The target was a DUF3168 domain-containing protein from Paenibacillus.

Target sequence: MFADLEAIAAFCGELVEAQTYIGDIPETKSIPSICFPPPRIADGPGSVSSFRKTYTLAIRVVQATDSQAFLAAERIADGIRYARYRIPELDEEGNATGGYLRIDRLELQMAGTGEAELTAEWSRQPSYSRESYARINTLHVAGRLKSDGEAAE

Starting nanobody, numbered sequentially along the chain: QLQLVESGGGLVQPGGSLRLSCEASGFTSRSNAMGWYRQAPGKQRELVAYILLGVLEIYADSVKGRFTISRDNAKNTVYLQMNSLRPEDTAIYYCAKRYLGSDGRNKTYWGKGTPVTVSS

In silico complex, binder last:
């Protein structure tokens, strides 16, 4: 979960020039900045063989003016759309793993006072056991993927 | 000392090919976004091709299908293979690398640029 937040923050940080705050958001924020607070987590009573965690992240884009905040947030949203709503997963060293986190919903809303909010949602199916974990990992849940043209390790 | 060294520009006829390269040095972080922008006389600098997070290639619509970006991580070098060149591709091509500044902000370091001229 924190790795997902760092991957999203790294992606967004490569699209706009801003200070990035992850997790702990200071009361007085730099301008420009992008803030990635802890996501909201919703567990659904899921399928017979698994459950699904849905994460909702309220990304806060901070600029000097409302127009600048809108344009910066729109650039991030367009970057996610161009990437076909896939964010490269990163390992603990910040290297691409070869896996992707899929953004299921993205919504842009102005918050006023030089701020815009991008709401991003994604889901994961955490493993319950070694057997379930092994199957889920082969189906795209947090695991190491072999990469032919990419340093996944 | 941060440095970006571009090479591979020059004069080429329409339909020709060029390969640009950009070697980065002095950057402490492994894999920030790196790629190419261009600026024609009297125009704004525009995206050409870019690798996000070291893995995700994005291209401007005007070059998609003709240009290919690639990276050699061992050499901290990015390449731009430019095929089927057109006169409107004439510009100064700038290497760009994103990095985290000492003030904690994501920033862009720009190369000096390498001129590309596509003309009969």
């Amino acid at each position: 979960m924190f790795a997902d937040l760092e991957a999203i923050a790294a992606f967004c940080g490569e699209l706009v020039e801003a200070q990035t705050y992850i997790g702990d958001i200071p009361e007085t924020k730099s301008i420009p900045s992008i803030c990635f607070p802890p996501p909201r987590i919703a567990d659904g009573p899921g399928s017979v063989s698994s459950f699904r965690k849905t994460y909702t992240l309220a990304i806060r884009v901070v600029q000097a003016t409302d127009s600048q905040a809108f344009l910066a947030a729109e650039r991030i949203a367009d970057g996610i759309r161009y990437a076909r709503y896939r964010i490269p997963e990163l390992d603990e060293e910040g290297n691409a793993t070869g896996g992707y986190l899929r953004i299921d919903r993205l919504e842009l809303q102005m918050a006023g006072t030089g701020e815009a909010e991008l709401t991003a949602e994604w889901s994961r199916q955490p493993s319950y056991s070694r057997e379930s974990y092994a199957r889920i990992n082969t189906l795209h849940v947090a695991g190491r993927l072999k990469s032919d043209g990419e340093a996944a390790e | 000392q941060l440095q970006l060294v571009e090479s591979g520009g020059g004069l080429v006829q329409p339909g020709g090919s060029l390969r640009l390269s950009c070697e980065a040095s002095g950057f402490t972080s492994r894999s920030n976004a790196m790629g190419w922008y261009r600026q024609a006389p009297g125009k704004q600098r525009e995206l050409v091709a870019y690798i996000l997070l070291g893995v995700l290639e994005i291209y401007a619509d005007s070059v998609k299908g003709r240009f290919t970006i690639s990276r050699d991580n061992a050499k901290n070098t990015v390449y731009l293979q430019m095929n089927s060149l057109r006169p409107e591709d004439t510009a100064i091509y700038y290497c760009a690398k994103r990095y985290l500044g000492s003030d904690g902000r994501n920033k862009t370091y720009w190369g000096k640029g390498t001129p590309v001229t596509v003309s009969s």

All structures and binding outcomes described here were predicted by computation, and none was measured.

## Round 1: N32G/S102P

Introduced into the starting design, N32G/S102P produced a loss in predicted binding. In CDR1, N32 had only grazed target E14, while S102 in CDR3 had no consistent partner. The variant could not be placed reliably, and such sparse contacts did not explain why.

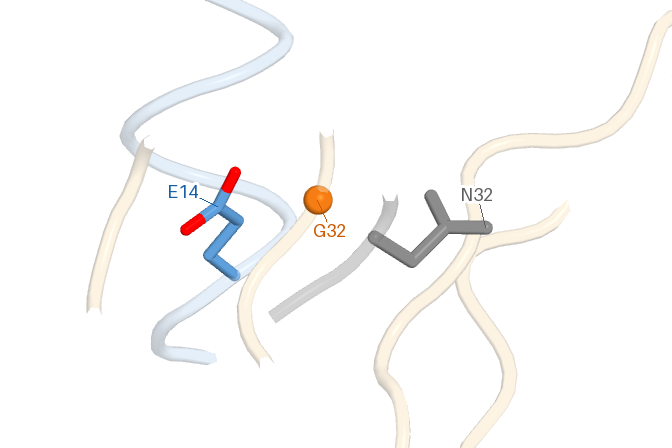
N32G near target E14, with the old side chain in gray, the new residue in orange and the target in blue. These views use one predicted model apiece and draw its polar contacts as dashes; the description keeps to bonds found in a majority of the models.

## Round 2: D103L/G104T

The modelled effect of D103L/G104T was to weaken binding. Both CDR3 residues had lightly touched target Q19, and G104 also T20. No dependable pose emerged, possibly because the loop needed glycine's flexibility or tolerated an exposed leucine poorly.

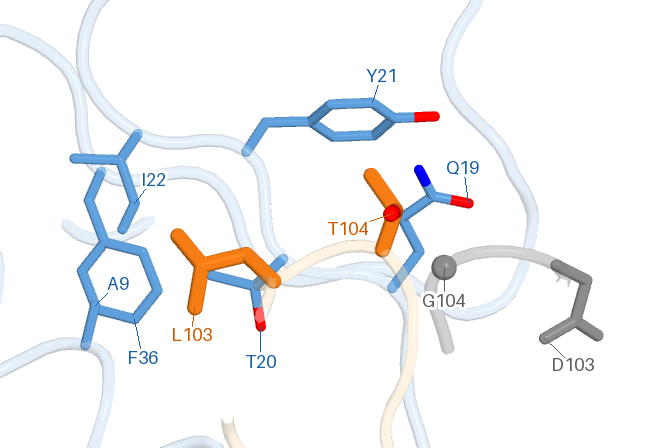
D103L/G104T laid onto the earlier pose, near target Q19, T20 and Y21.

## Round 3: R30N/T108H

R30N/T108H was predicted to be unfavorable for binding. R30 in CDR1 had brushed target E93 and N95, and T108 in CDR3 had hydrogen-bonded to target E17. Losing that bond or the charge near E93 may have mattered, but the new contacts were uncertain.

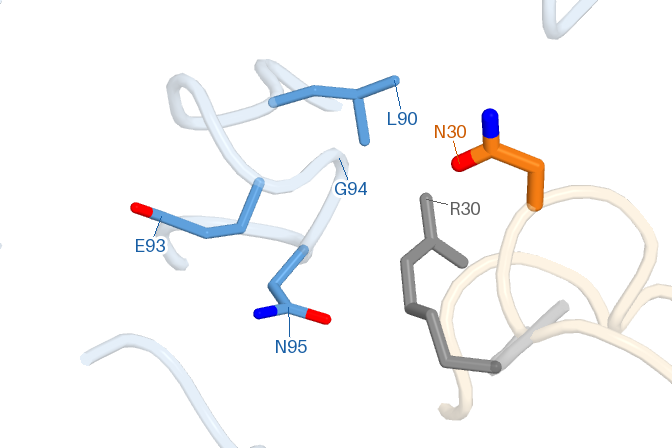
R30N laid onto the earlier pose, near target E93 and N95.

## Round 4: N106L

Given N106L, binding was expected to diminish. N106 in CDR3 had rested against target G13, paired backbone to backbone with A18 and hydrogen-bonded to T20. Leucine, whose side chain cannot form hydrogen bonds, gave no reliable pose and perhaps suited this partly polar site poorly.

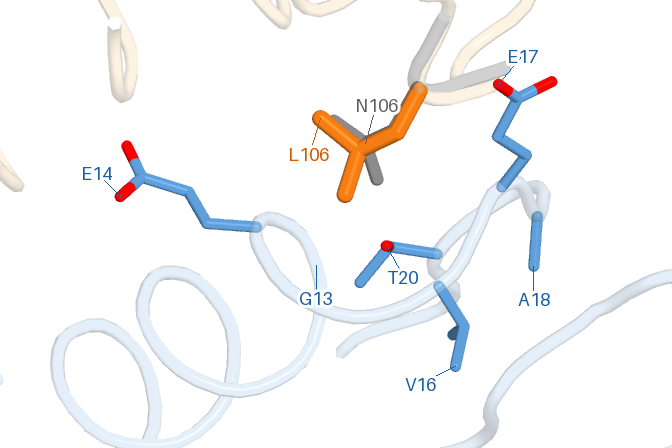
N106L laid onto the earlier pose, near target G13, A18 and T20.

## Round 5: T108N

Made in the starting design, which was still the best so far, T108N lowered predicted binding. Threonine had hydrogen-bonded to target E17. Asparagine can also donate such a bond, yet left the pose unresolved, suggesting that shape mattered as well as polarity.

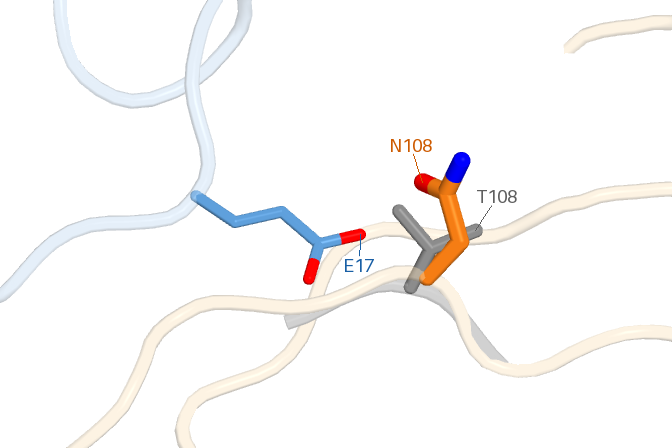
T108N laid onto the earlier pose, beside target E17.

## Round 6: K107R

What K107R did to modelled binding was strengthen it, and the edit was carried forward. Both lysine and arginine at this CDR3 position only skimmed target E17, while binder R105 lost its packing against target Q19. The contacts did not account for the gain.

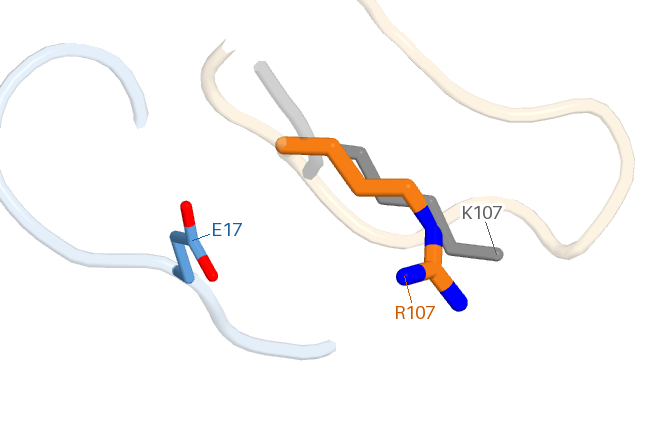
K107R beside target E17.

## Round 7: L56S/Y59W

Relative to the K107R design, L56S/Y59W was predicted to be strongly unfavorable. In CDR2, L56 had lain against target A83 and P88, and Y59 had just reached target Y82. No credible pose remained. Serine probably gave up useful nonpolar contact, although the bulky tryptophan could also have been responsible.

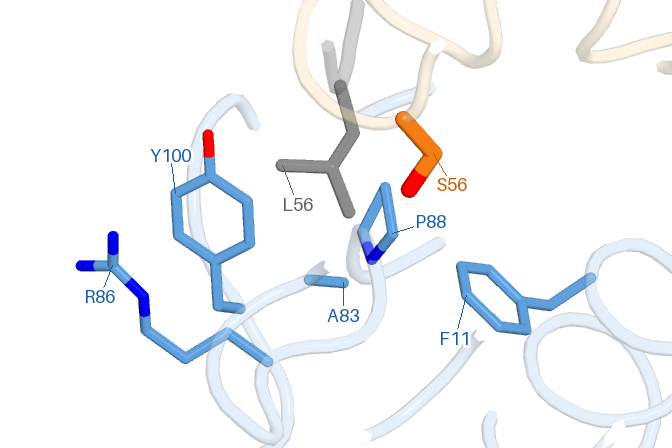
L56S near target A83, P88 and Y100.

## Round 8: L56I/G104Y

With L56I/G104Y, much weaker binding was expected. L56 had covered target A83 and P88, and G104 had grazed target Q19, but the variant could not be positioned with confidence. Since isoleucine preserved hydrophobicity, its different branching or the replacement of a loop glycine offered likelier explanations.

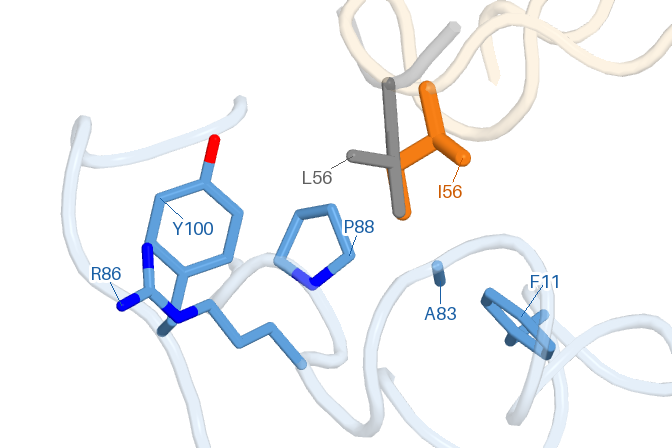
L56I near target A83, P88 and Y100.

## Round 9: L53V/R107H

Introduced into the best design so far, L53V/R107H produced a large loss in computed binding. L53 in CDR2 had nestled among target A10, F11, E14 and P88, with a backbone hydrogen bond to E14. The new pose was uncertain. Valine may have been too short for this surface, but the favorable R107, near target E17, was removed too.

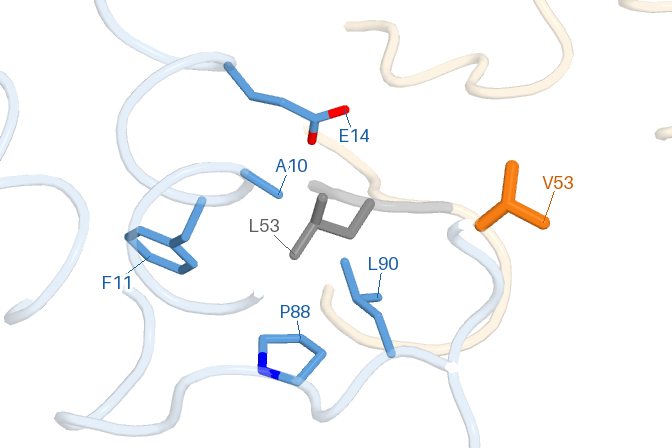
L53V laid onto the earlier pose, near target A10, F11, E14 and P88.

## Round 10: L52Y/R98Y

The predicted effect of L52Y/R98Y was to weaken binding sharply. L52 in CDR2 had packed against target F11 and L15, while R98 in CDR3 had contacted target E14 and hydrogen-bonded to the backbone of G13 and V16. Either tyrosine might have crowded the target helix, though no trustworthy pose was available to show it.

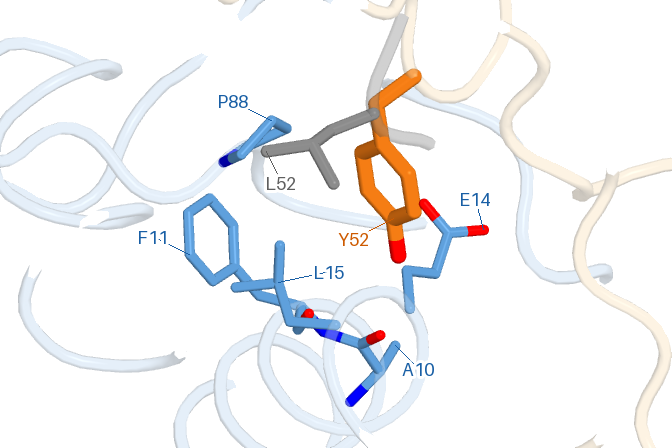
L52Y laid onto the earlier pose, near target F11 and L15.

## Round 11: N106V

N106V was computed to be highly unfavorable for binding. Asparagine had touched target G13 and paired with the backbone of A18, whereas valine yielded no settled pose. As with leucine, a purely aliphatic side chain seemed ill suited here, at least while the binder retained R98.

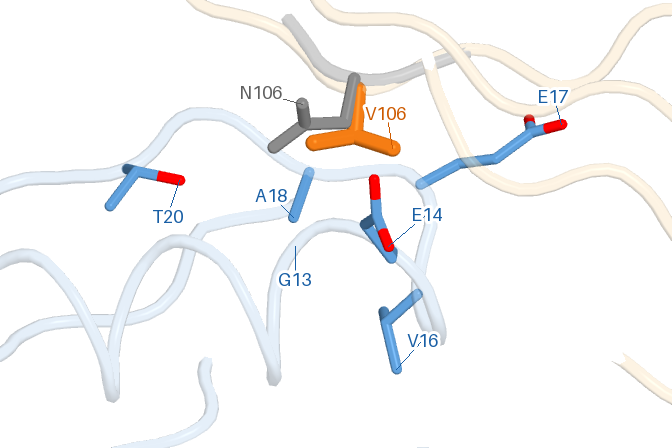
N106V laid onto the earlier pose, near target G13, V16 and A18.

## Round 12: R98A/N106T

Given R98A/N106T, binding was expected to improve greatly, and both edits were kept. A98 still touched target E14 but gave up arginine's hydrogen bonds to the backbone of G13 and V16. T106 now bonded to the backbone of both, and of A18, while retaining asparagine's packing and backbone pairing. Binder G104 gained a backbone hydrogen bond to target Q19, binder T108 exchanged its bond to target E17 for packing, and binder R105 ceased to rest on target A18.

Threonine resembles valine in shape but carries a hydroxyl, which plausibly took over the arginine's role once alanine made room. Neither edit was tested alone, however.

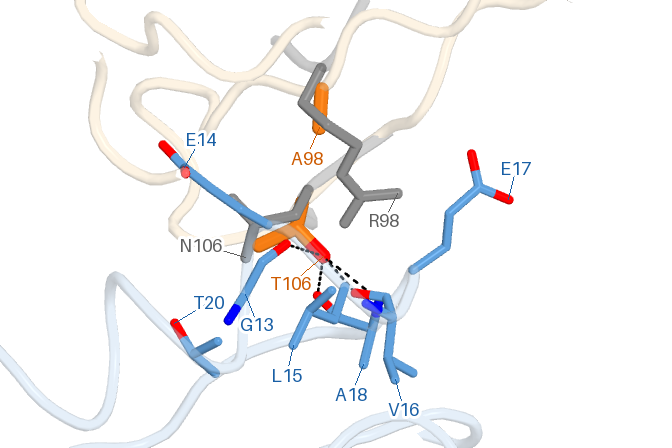
R98A/N106T near target G13, E14, V16 and A18.

## Round 13: L52D/A98K

Added to this new best design, L52D/A98K caused a steep fall in predicted binding. L52 had contacted target F11 and L15, and A98 target E14; the variant had no reliable placement. Burying aspartate against hydrophobic residues was probably costly, and lysine may have crowded binder T106.

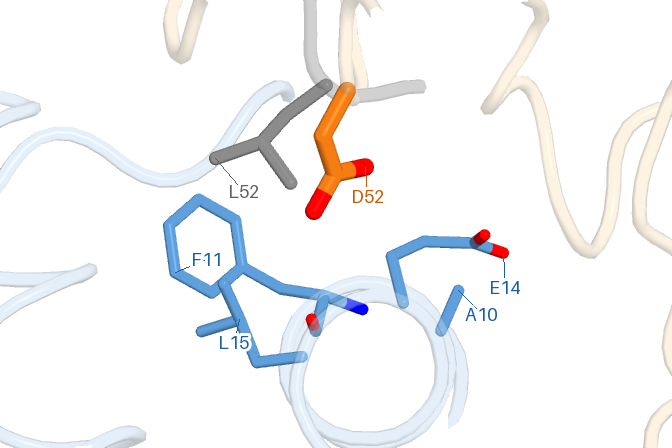
L52D near target F11, E14 and L15.

## Round 14: E57P/T106Y

The modelled effect of E57P/T106Y was to strengthen binding, and the pair was carried forward. Neither glutamate nor proline at CDR2 position 57 made lasting contact with the target. Y106 lost threonine's side-chain hydrogen bonds, but kept the contact with target G13 and the backbone pairing with A18, and added packing against T20. Binder R105 again rested on target A18. The broad ring may have compensated for the lost bonds, or proline may have stiffened CDR2.

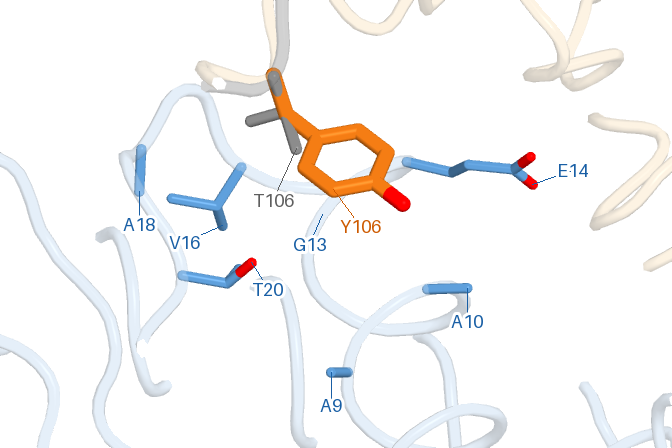
T106Y near target G13, A18 and T20.

## Round 15: S31N/L53R

S31N/L53R was predicted to be roughly neutral and was not retained. CDR1 position 31 remained in only faint contact with target E14. R53 preserved leucine's contacts with target A10, E14 and P88 and added a salt bridge to E14, but lost F11, while binder V55 lost target A96. The new charge pair may have offset the reduced packing.

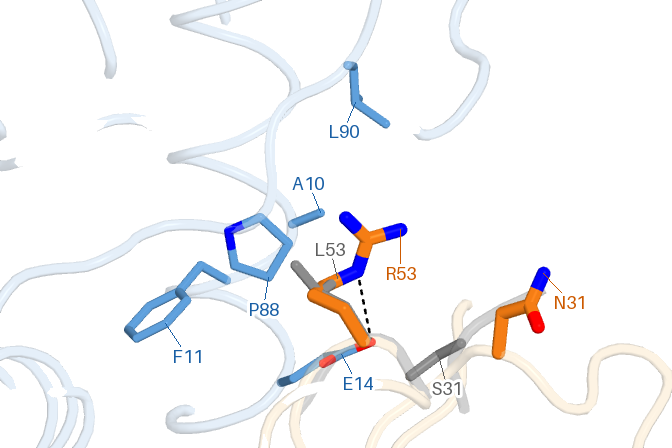
S31N/L53R near target A10, F11, E14 and P88.

## Round 16: A33T/Y106W

With A33T/Y106W, binding was expected to be greatly diminished, and the pair was discarded. In CDR1, T33 added hydrogen bonds to alanine's packing against target E14, and W106 extended tyrosine's contacts to target A10 and E14. The pose shifted, however. Although CDR3 gained contacts with target Q19 and E17, binder Y50 and L53 lost their hydrogen bonds to target E14, and binder L47 parted from target Y82. The larger residues may have made local gains by displacing the rest of the interface.

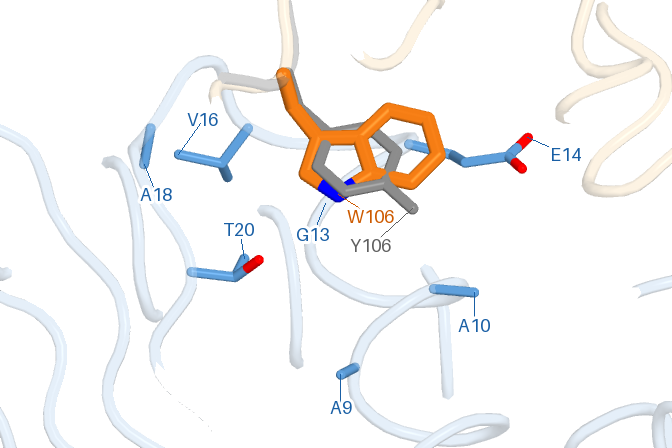
Y106W near target A10, G13, E14 and T20.

## The resulting design

The best design overall came from round 14 and carried E57P/R98A/N106Y/K107R. Its interface was confidently modelled, and its predicted binding was far better than at the start.

Final sequence: QLQLVESGGGLVQPGGSLRLSCEASGFTSRSNAMGWYRQAPGKQRELVAYILLGVLPIYADSVKGRFTISRDNAKNTVYLQMNSLRPEDTAIYYCAKAYLGSDGRYRTYWGKGTPVTVSS

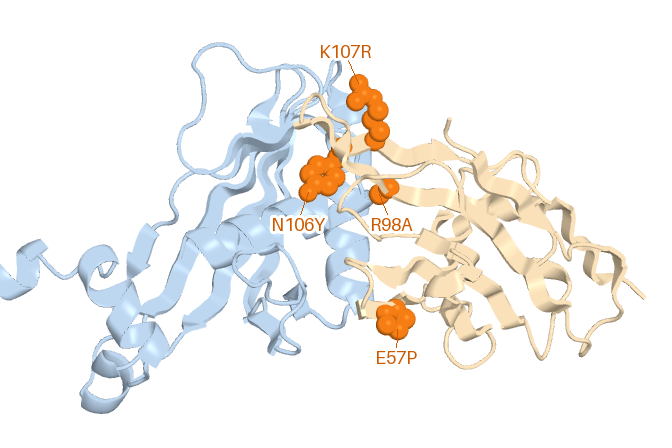
The final complex, with the target in pale blue, the binder in pale orange and the changed side chains as orange spheres.

Against this target, the predictions favored nonpolar CDR2 side chains over the patch formed by target F11, L15, Y82, A83 and P88, supplied by binder L52, L53, V55, L56 and I58. Position 53 also appeared to accept arginine, which could pair with target E14. That glutamate lay against the small binder residues A33 and A98 and hydrogen-bonded with binder Y50 and L53, while framework D61 formed a salt bridge with target R81.

In CDR3, the predictions favored backbone pairing between position 106 and target A18, with threonine there for hydrogen bonding or tyrosine for packing, both seen only alongside A98. They also favored arginine at 107 and threonine at 108, near target E17. Leucine or valine at 106 (with R98 present) and asparagine at 108 were disfavored as single edits. On the less direct evidence of paired edits, the predictions also argued against charge or aromatic bulk at 52, valine at 53, replacing L56 or G104, and enlarging A33 and Y106 together.